The target was a bacterial aspartyl-tRNA synthetase.

Target sequence: MVLTGGRLLADHAARAQDGDAPARTGKTIPLADNVGSVTGYPLPRFVSLRSDIVYVRAGPGMRYPVKWVYQRRNYPLEVIQEFDTWRKIRDSDGEEGWVHQSLLSGNRHVLIAGKAPVTILKKPEPDARPVAQMEPGVVAKLNECADNWCDVSASGYHGWVLKTSLWGVYEREESE

Starting minibinder: MYKLTLEEFKKLSDILKKEGMFVLGQDEKGMIFFFDDDPELRIMDFEEVKEFIKKKKGVDINLN

Modelled complex:
């Protein structure tokens, strides 16, 4: 159901900081060999779509034509280059293009990878109790990772799944 | 707040481009865009955009 309400008569404030700033603080295992010369954040790094509709452009600027559009808030993407306020992203299909940093978020999400449903578990152990099954292509929030497992949540369920079943997390990624 | 379909979003984006407004995307607060001569990021919902264009250009936006 689409809700309409209230009068919004003034421009919203512009976003004051990099939208794709990493959400995590504290200790972390290095995720990349380099950092972005523009931001100082890790490069490459995973981010997610902040907005419901996001234009992807052929280059880092408004003068470059739109190549395609995402309609998937929270969809995970990998930033592989930076230029000014623009980020070159790569998706799970290997497609690359440029997105303005204000439409990206450092809040982490993952994509359920593979061809078959994945069972998420109560504990990060092979024999743990099942919680739910998630279909390939489901986007889930990334809560934390330990060893070969990550805790993820979607559709009101949360649980542990192997990193090899996910796109949007690095092999050596650890959370605190 | 009213959320535009992709088709409506693309039509509005094309209309706004002709008025010097370069759309980047849409979130729950509205259309995210730049004016062509201003580096400040702007966000307006569809009703705000309609009112703005009507006030500045005298044009009623039609997405049909």
């Amino acid at each position: 159901m689409v809700l309409t309400g209230g009068r919004l008569l003034a421009d919203h404030a512009a976003r004051a900081q990099d939208g794709d700033a990493p959400a995590r603080t504290g200790k972390t295992i290095p995720l990349a060999d380099n950092v972005g010369s523009v931001t100082g954040y890790p490069l490459p790094r995973f981010v997610s779509l902040r907005s419901d509709i996001v234009y992807v452009r052929a280059g880092p600027g408004m003068r470059y034509p739109v190549k395609w559009v995402y309609q998937r808030r929270n969809y995970p993407l990998e930033v592989i280059q930076e230029f000014d306020t623009w980020r070159k992203i790569r998706d799970s299909d290997g497609e690359e293009g440029w997105v303005h940093q204000s439409l990206l978020s450092g809040n982490r999400h993952v994509l359920i990878a593979g061809k078959a449903p994945v069972t998420i578990l109560k504990k990060p152990e092979p024999d743990a109790r099942p919680v739910a099954q998630m279909e390939p292509g489901v986007v889930a929030k990334l809560n934390e990772c330990a060893d070969n497992w990550c805790d993820v949540s979607a559709s009101g369920y949360h649980g542990w799944v192997l990193k090899t079943s996910l796109w949007g997390v690095y092999e050596r990624e650890e959370s605190e | 707040m009213y959320k535009l379909t992709l088709e409506e979003f693309k039509k509005l984006s094309d209309i706004l481009k002709k008025e010097g407004m370069f759309v980047l995307g849409q979130d729950e607060k509205g259309m995210i865009f730049f004016f062509d001569d201003d580096p400040e990021l702007r966000i307006m919902d569809f009703e705000e955009v309609k009112e703005f264009i009507k006030k500045k250009k005298g044009v009623d936006i039609n997405l049909n």

All structures and binding outcomes described here were computational predictions, and none was measured.

## Design 1: E28K

E28K lowered predicted affinity. In its binder loop, E28 had formed a salt bridge with target R73 while lying near the like-charged target D52. Lysine still touched R73, but the salt bridge was gone and the binder shifted. Losing that attraction may have outweighed any relief from repulsion. The starting design remained the running best.

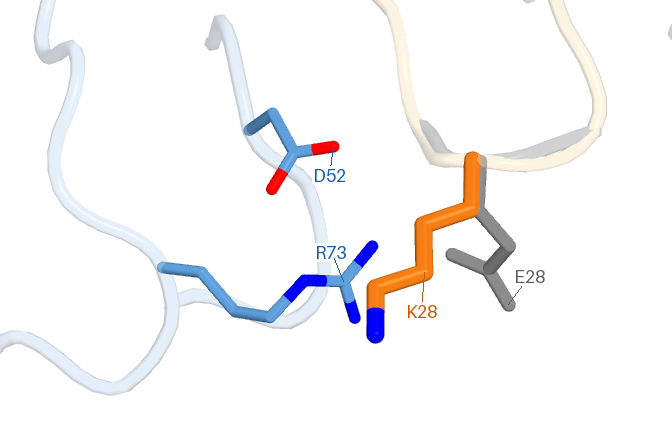
E28K beside target D52 and R73, with the old binder overlaid on the new pose, the old side chain gray, the new one orange and target residues blue. Here and below, any dashes link polar atoms that lie close in one sampled model; the discussion ignores those that don't recur across predictions.

## Design 2: L24F

L24F produced a large predicted loss and was discarded. On the binder's first strand, L24 had made a backbone hydrogen bond with target Y55 and nestled its side chain among target M62, W86, H100 and L103. The mutant could not be placed reliably, suggesting that this pocket was a poor fit for a larger, rigid ring.

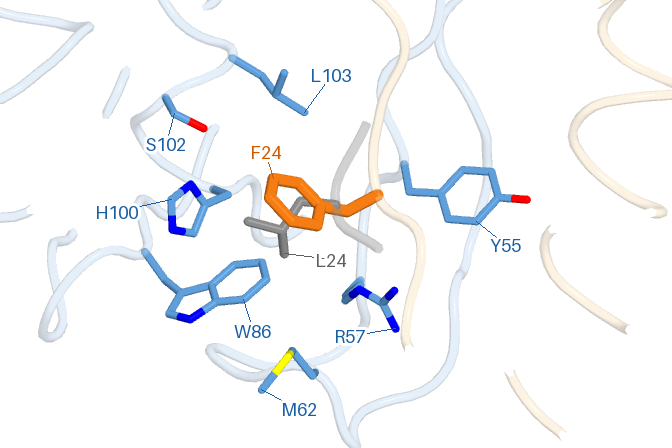
L24F with target Y55, R57, M62, W86, H100, S102 and L103.

## Design 3: G25I

G25I was computed to be strongly unfavorable and was not kept. Binder G25, in the first strand, had only grazed target I53, V54 and L103. With isoleucine, the binding geometry became uncertain. Glycine's lack of a side chain probably let the strand lie close to the target, leaving little room for a branched residue.

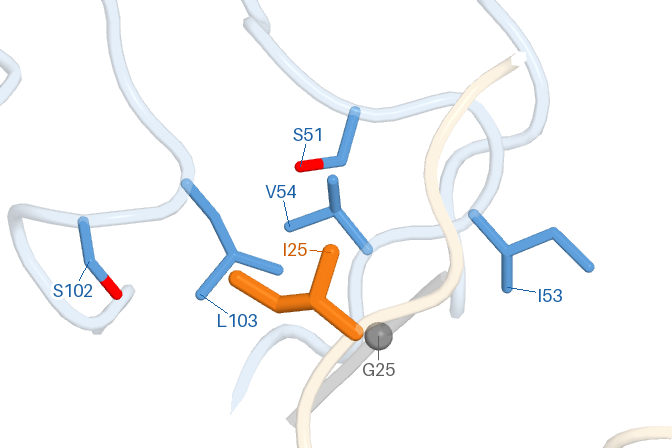
G25I overlaid on the earlier pose, with target S51, I53, V54, S102 and L103.

## Design 4: I32V

The predicted effect of I32V was negative, so isoleucine stayed. From the binder's second strand, I32 had rested against target L103, whereas the valine design had no dependable placement. Valine is one carbon smaller and may have reached that hydrophobic partner less well.

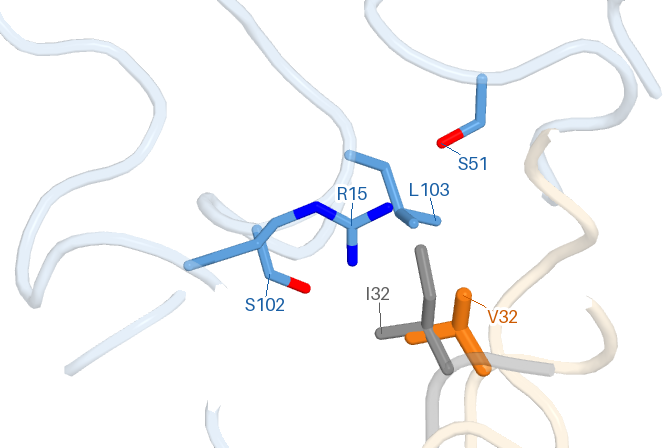
I32V with target R15, S51, S102 and L103.

## Design 5: I43A

I43A gave a predicted loss and was dropped. Binder I43, in the third strand, had made only glancing contact with target A13 and R15, yet the mutant complex could not be modelled with confidence. Such light contacts hardly explained the result; isoleucine may also have supported the binder's own fold.

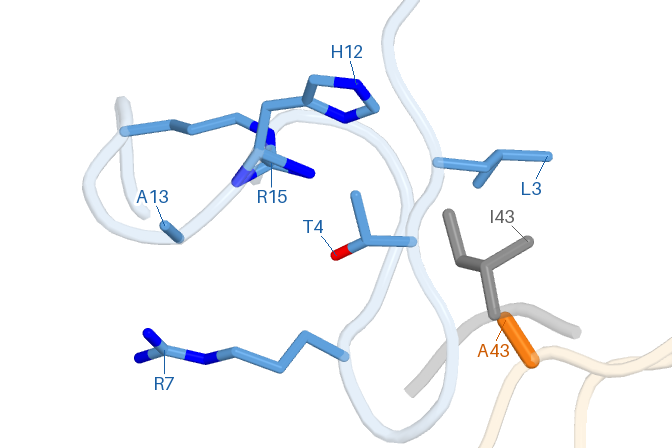
I43A with target L3, T4, R7, H12, A13 and R15.

## Design 6: F52Y

F52Y raised predicted affinity, and this design became the running best. Neither phenylalanine nor tyrosine at this site in the binder's second helix made consistent contact with the target. The interface contacts therefore did not explain the benefit of the added hydroxyl.

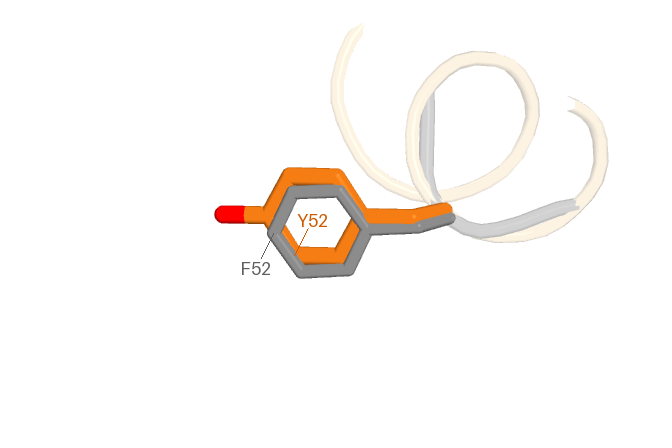
F52Y with the old binder overlaid on the new pose and no target residue near enough to draw.

## Design 7: E40D and E48K

Together, E40D and E48K were computed to be strongly unfavorable, and neither was carried forward. Binder E40, in a loop, and E48, in the second helix, had both lacked persistent target contacts, but the double mutant could not be positioned reliably. One mutation shortened an acidic side chain and the other reversed a charge. This design could not separate their effects.

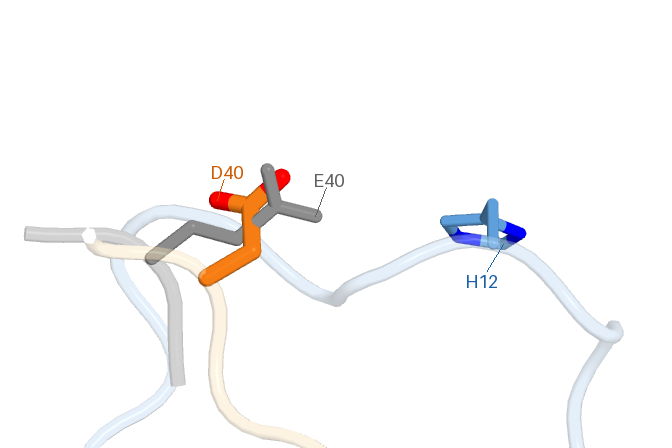
E40D with target H12.

## Design 8: D60E

D60E left predicted affinity essentially unchanged, and the running best kept D60. This binder loop position had no lasting target contact before or after, consistent with an extra methylene on an acidic side chain mattering little.

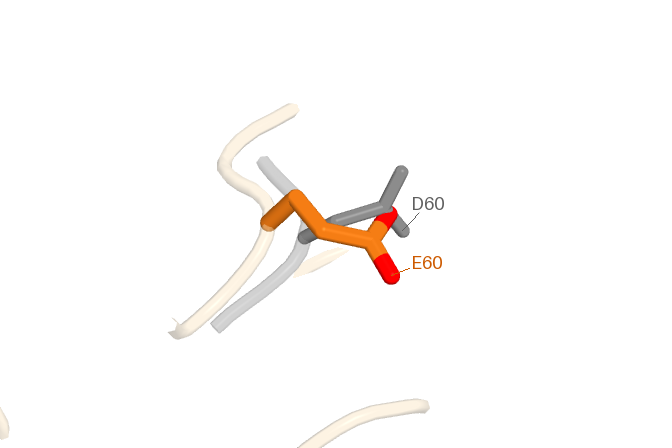
D60E, with no target residue near enough to draw.

## Design 9: K3L and D45S

K3L with D45S had a positive predicted effect, and both joined F52Y in the running best. Binder K3, in a loop, had lain against target D52 and formed a salt bridge with it, while leucine only brushed that residue. Binder position 45, also in a loop, had no regular target partner as either aspartate or serine. The salt bridge thus appeared dispensable, but the contacts did not explain the gain, and neither mutation could be credited alone.

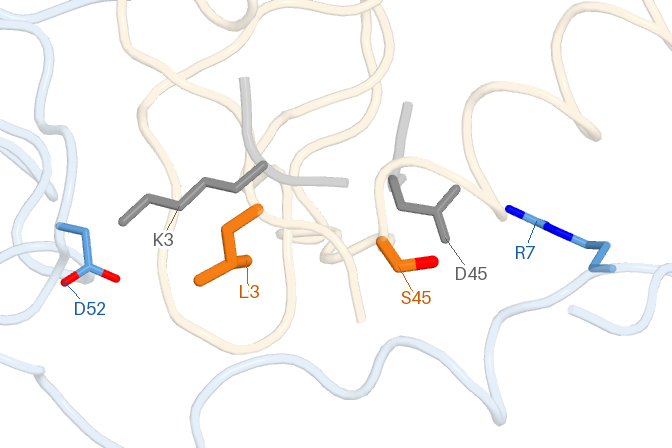
K3L and D45S with target R7 and D52.

## Design 10: S13K and K55E

S13K with K55E gave much lower predicted affinity, and the pair was discarded. In the binder's first helix, S13 had sat against target Y55 and hydrogen-bonded to it. Binder K55, in the second helix, had not engaged the target consistently. The mutant's placement was uncertain. A long lysine plausibly disrupted the close fit of serine, although the charge reversal at binder position 55 could also have contributed.

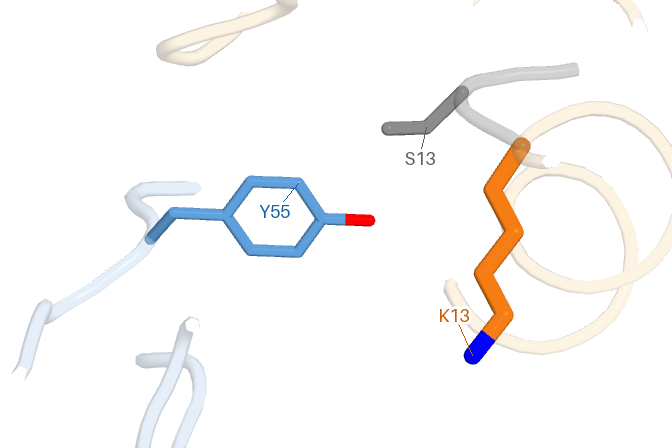
S13K overlaid on the earlier pose, with target Y55.

## Design 11: F22D

F22D was computed to be favorable and entered the running best. In the binder's first strand, both phenylalanine and aspartate lay against target M62, so the contact did not require an aromatic ring. Aspartate gained no new hydrogen bond or salt bridge to the target, leaving its advantage unexplained.

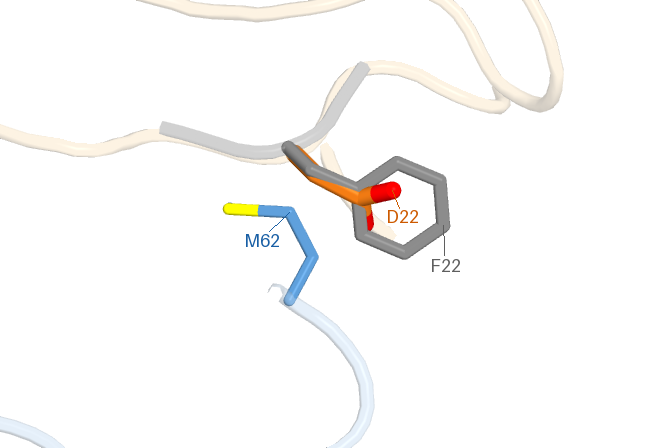
F22D with target M62.

## Design 12: E40D

On its own, E40D was predicted to be neutral and was not adopted. Neither acid at this binder loop position held a stable contact with the target. This pointed to E48K, or the combination, as the source of the loss in design 7, though the running best had changed since then.

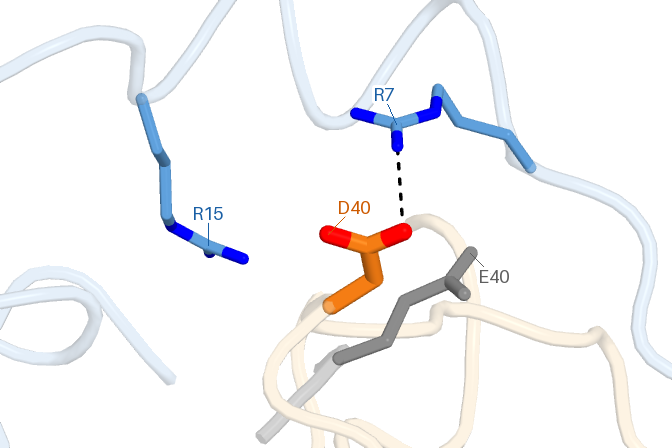
E40D with target R7 and R15.

## Design 13: L6A and L24A

Combining L6A and L24A caused a large predicted loss, so both leucines stayed. Binder L6, in the first helix, had leaned on target I53 and V69, and alanine lost both contacts. In the first strand, binder A24 kept the backbone hydrogen bond to target Y55 and the contact with L103, but no longer reached M62, W86 or H100.

The binder also shifted. Its M1, L3 and F9 picked up contacts with target D52, I53 and V66, respectively, while its F9 left target I53 and its S13 lost both the hydrogen bond and the packing with target Y55. Trimming two hydrophobic anchors probably let the binder slide, but their separate contributions were unresolved.

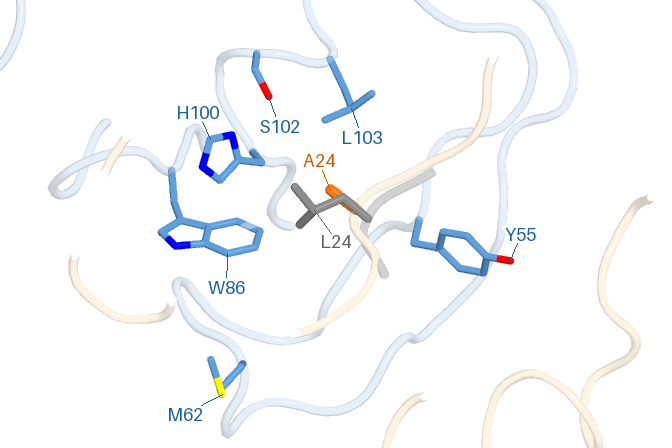
L24A with target Y55, M62, W86, H100, S102 and L103.

## Design 14: L6N

The predicted effect of L6N was strongly negative, and it was rejected. Binder L6 had covered target I53 and V69 from the first helix, whereas the asparagine design yielded no trustworthy complex. Asparagine is fairly close to leucine in size, so its polar amide was the likely mismatch with this hydrophobic patch.

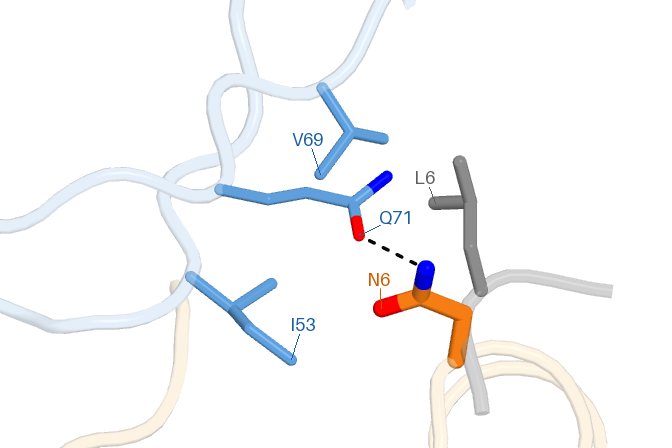
L6N with target I53, V69 and Q71.

## Design 15: D27N

D27N was computed to be unfavorable and was not kept. Both residues at this site in the binder's first strand touched target S51, so that contact did not explain the difference. The lost negative charge may have mattered: D27 had formed a salt bridge with target R15 in the starting design, although not in the running best.

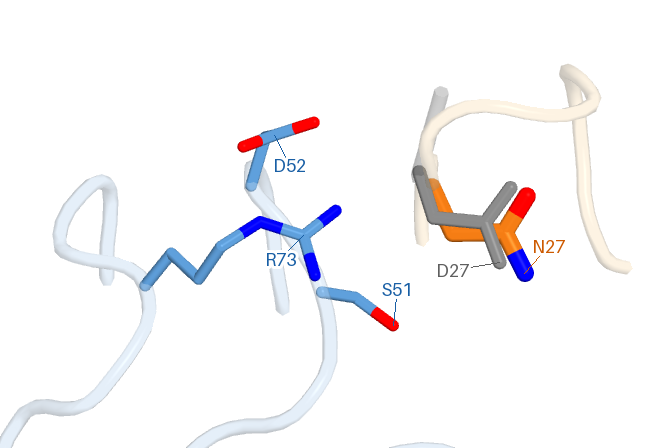
D27N with target S51, D52 and R73.

## Design 16: F9L

F9L sharply lowered predicted affinity and was set aside. From the binder's first helix, F9 had pressed against target I53 and Y55. With leucine, no reliable binding arrangement emerged. Hydrophobicity alone seemed insufficient, perhaps because the broad ring covered these residues more fully.

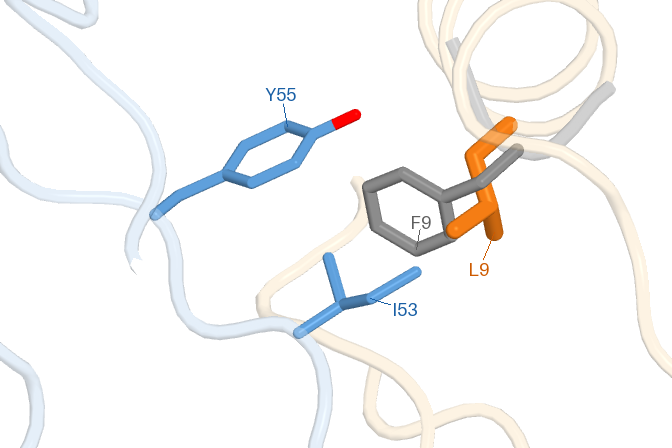
F9L with target I53 and Y55.

## Design 17: G25I

G25I, repeated on the updated running best, again gave a large predicted loss and was dropped. Binder G25 had still skimmed target I53, V54 and L103, and the mutant's placement was again doubtful. The same result in two backgrounds supported the inference that the first strand had little space here.

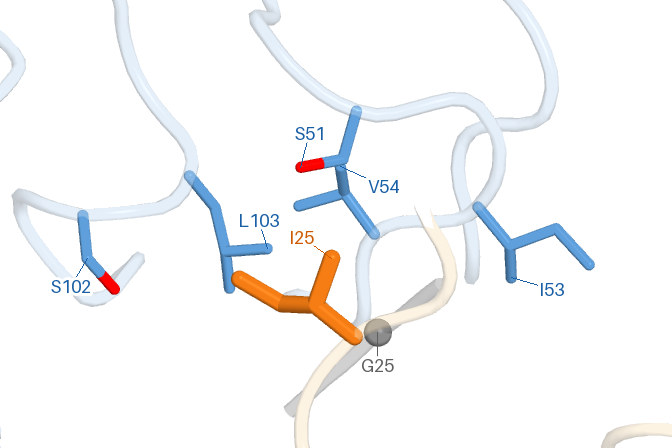
G25I overlaid on the earlier pose, with target S51, I53, V54, S102 and L103.

## Design 18: F9M

F9M was computed to be strongly unfavorable, and the running best stood. Binder F9 had contacted target I53 and Y55, but the methionine design could not be placed with confidence. A flexible hydrophobic chain had now fared poorly, as had branched leucine, suggesting that the size or flat shape of the ring mattered.

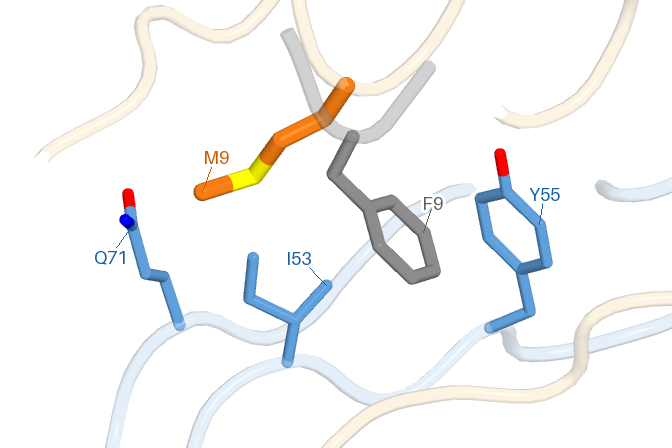
F9M overlaid on the earlier pose, with target I53, Y55 and Q71.

## The overall best

Design 11 was the overall best, carrying K3L, F22D, D45S and F52Y. Its predicted binding was far better than that of the starting design, and its interface was modelled with confidence.

Final sequence: MYLLTLEEFKKLSDILKKEGMDVLGQDEKGMIFFFDDDPELRIMSFEEVKEYIKKKKGVDINLN

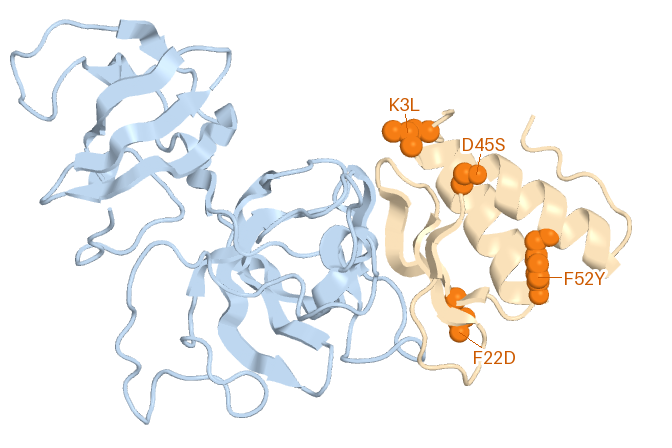
The final complex, with the target pale blue, the binder pale orange and side chains that differ from the start shown as orange spheres.

## What this target wants from a binder

The predictions favored a binder whose first strand hydrogen-bonded along the target. The backbones of binder L24 and Q26 paired with those of target Y55, I53 and D52, and binder V23 added a backbone hydrogen bond to target R57. Within that strand, they favored leucine at position 24, fitting among target M62, W86, H100 and L103, and glycine over isoleucine at 25. Aspartate was preferred to phenylalanine at 22 and to asparagine at 27, and glutamate to lysine at neighboring loop position 28, although its salt bridge was absent from the final model.

In the binder's first helix, the predictions favored a hydrophobic leucine at 6 against target I53 and V69, and an aromatic ring at 9 against target I53 and Y55. A small hydrogen-bonding residue at 13 also appeared suitable, though it was changed only as part of a pair. In the second strand, isoleucine was preferred to valine at 32, against target L103. Binder F34 contacted target M62 and H100 but was never varied.

The predictions argued against added bulk at binder positions 24 and 25, a polar residue at 6, leucine or methionine at 9, and trimming L6 and L24 together. Predicted gains came from positions around or away from this core, with the strand pairing and its hydrophobic anchors left intact.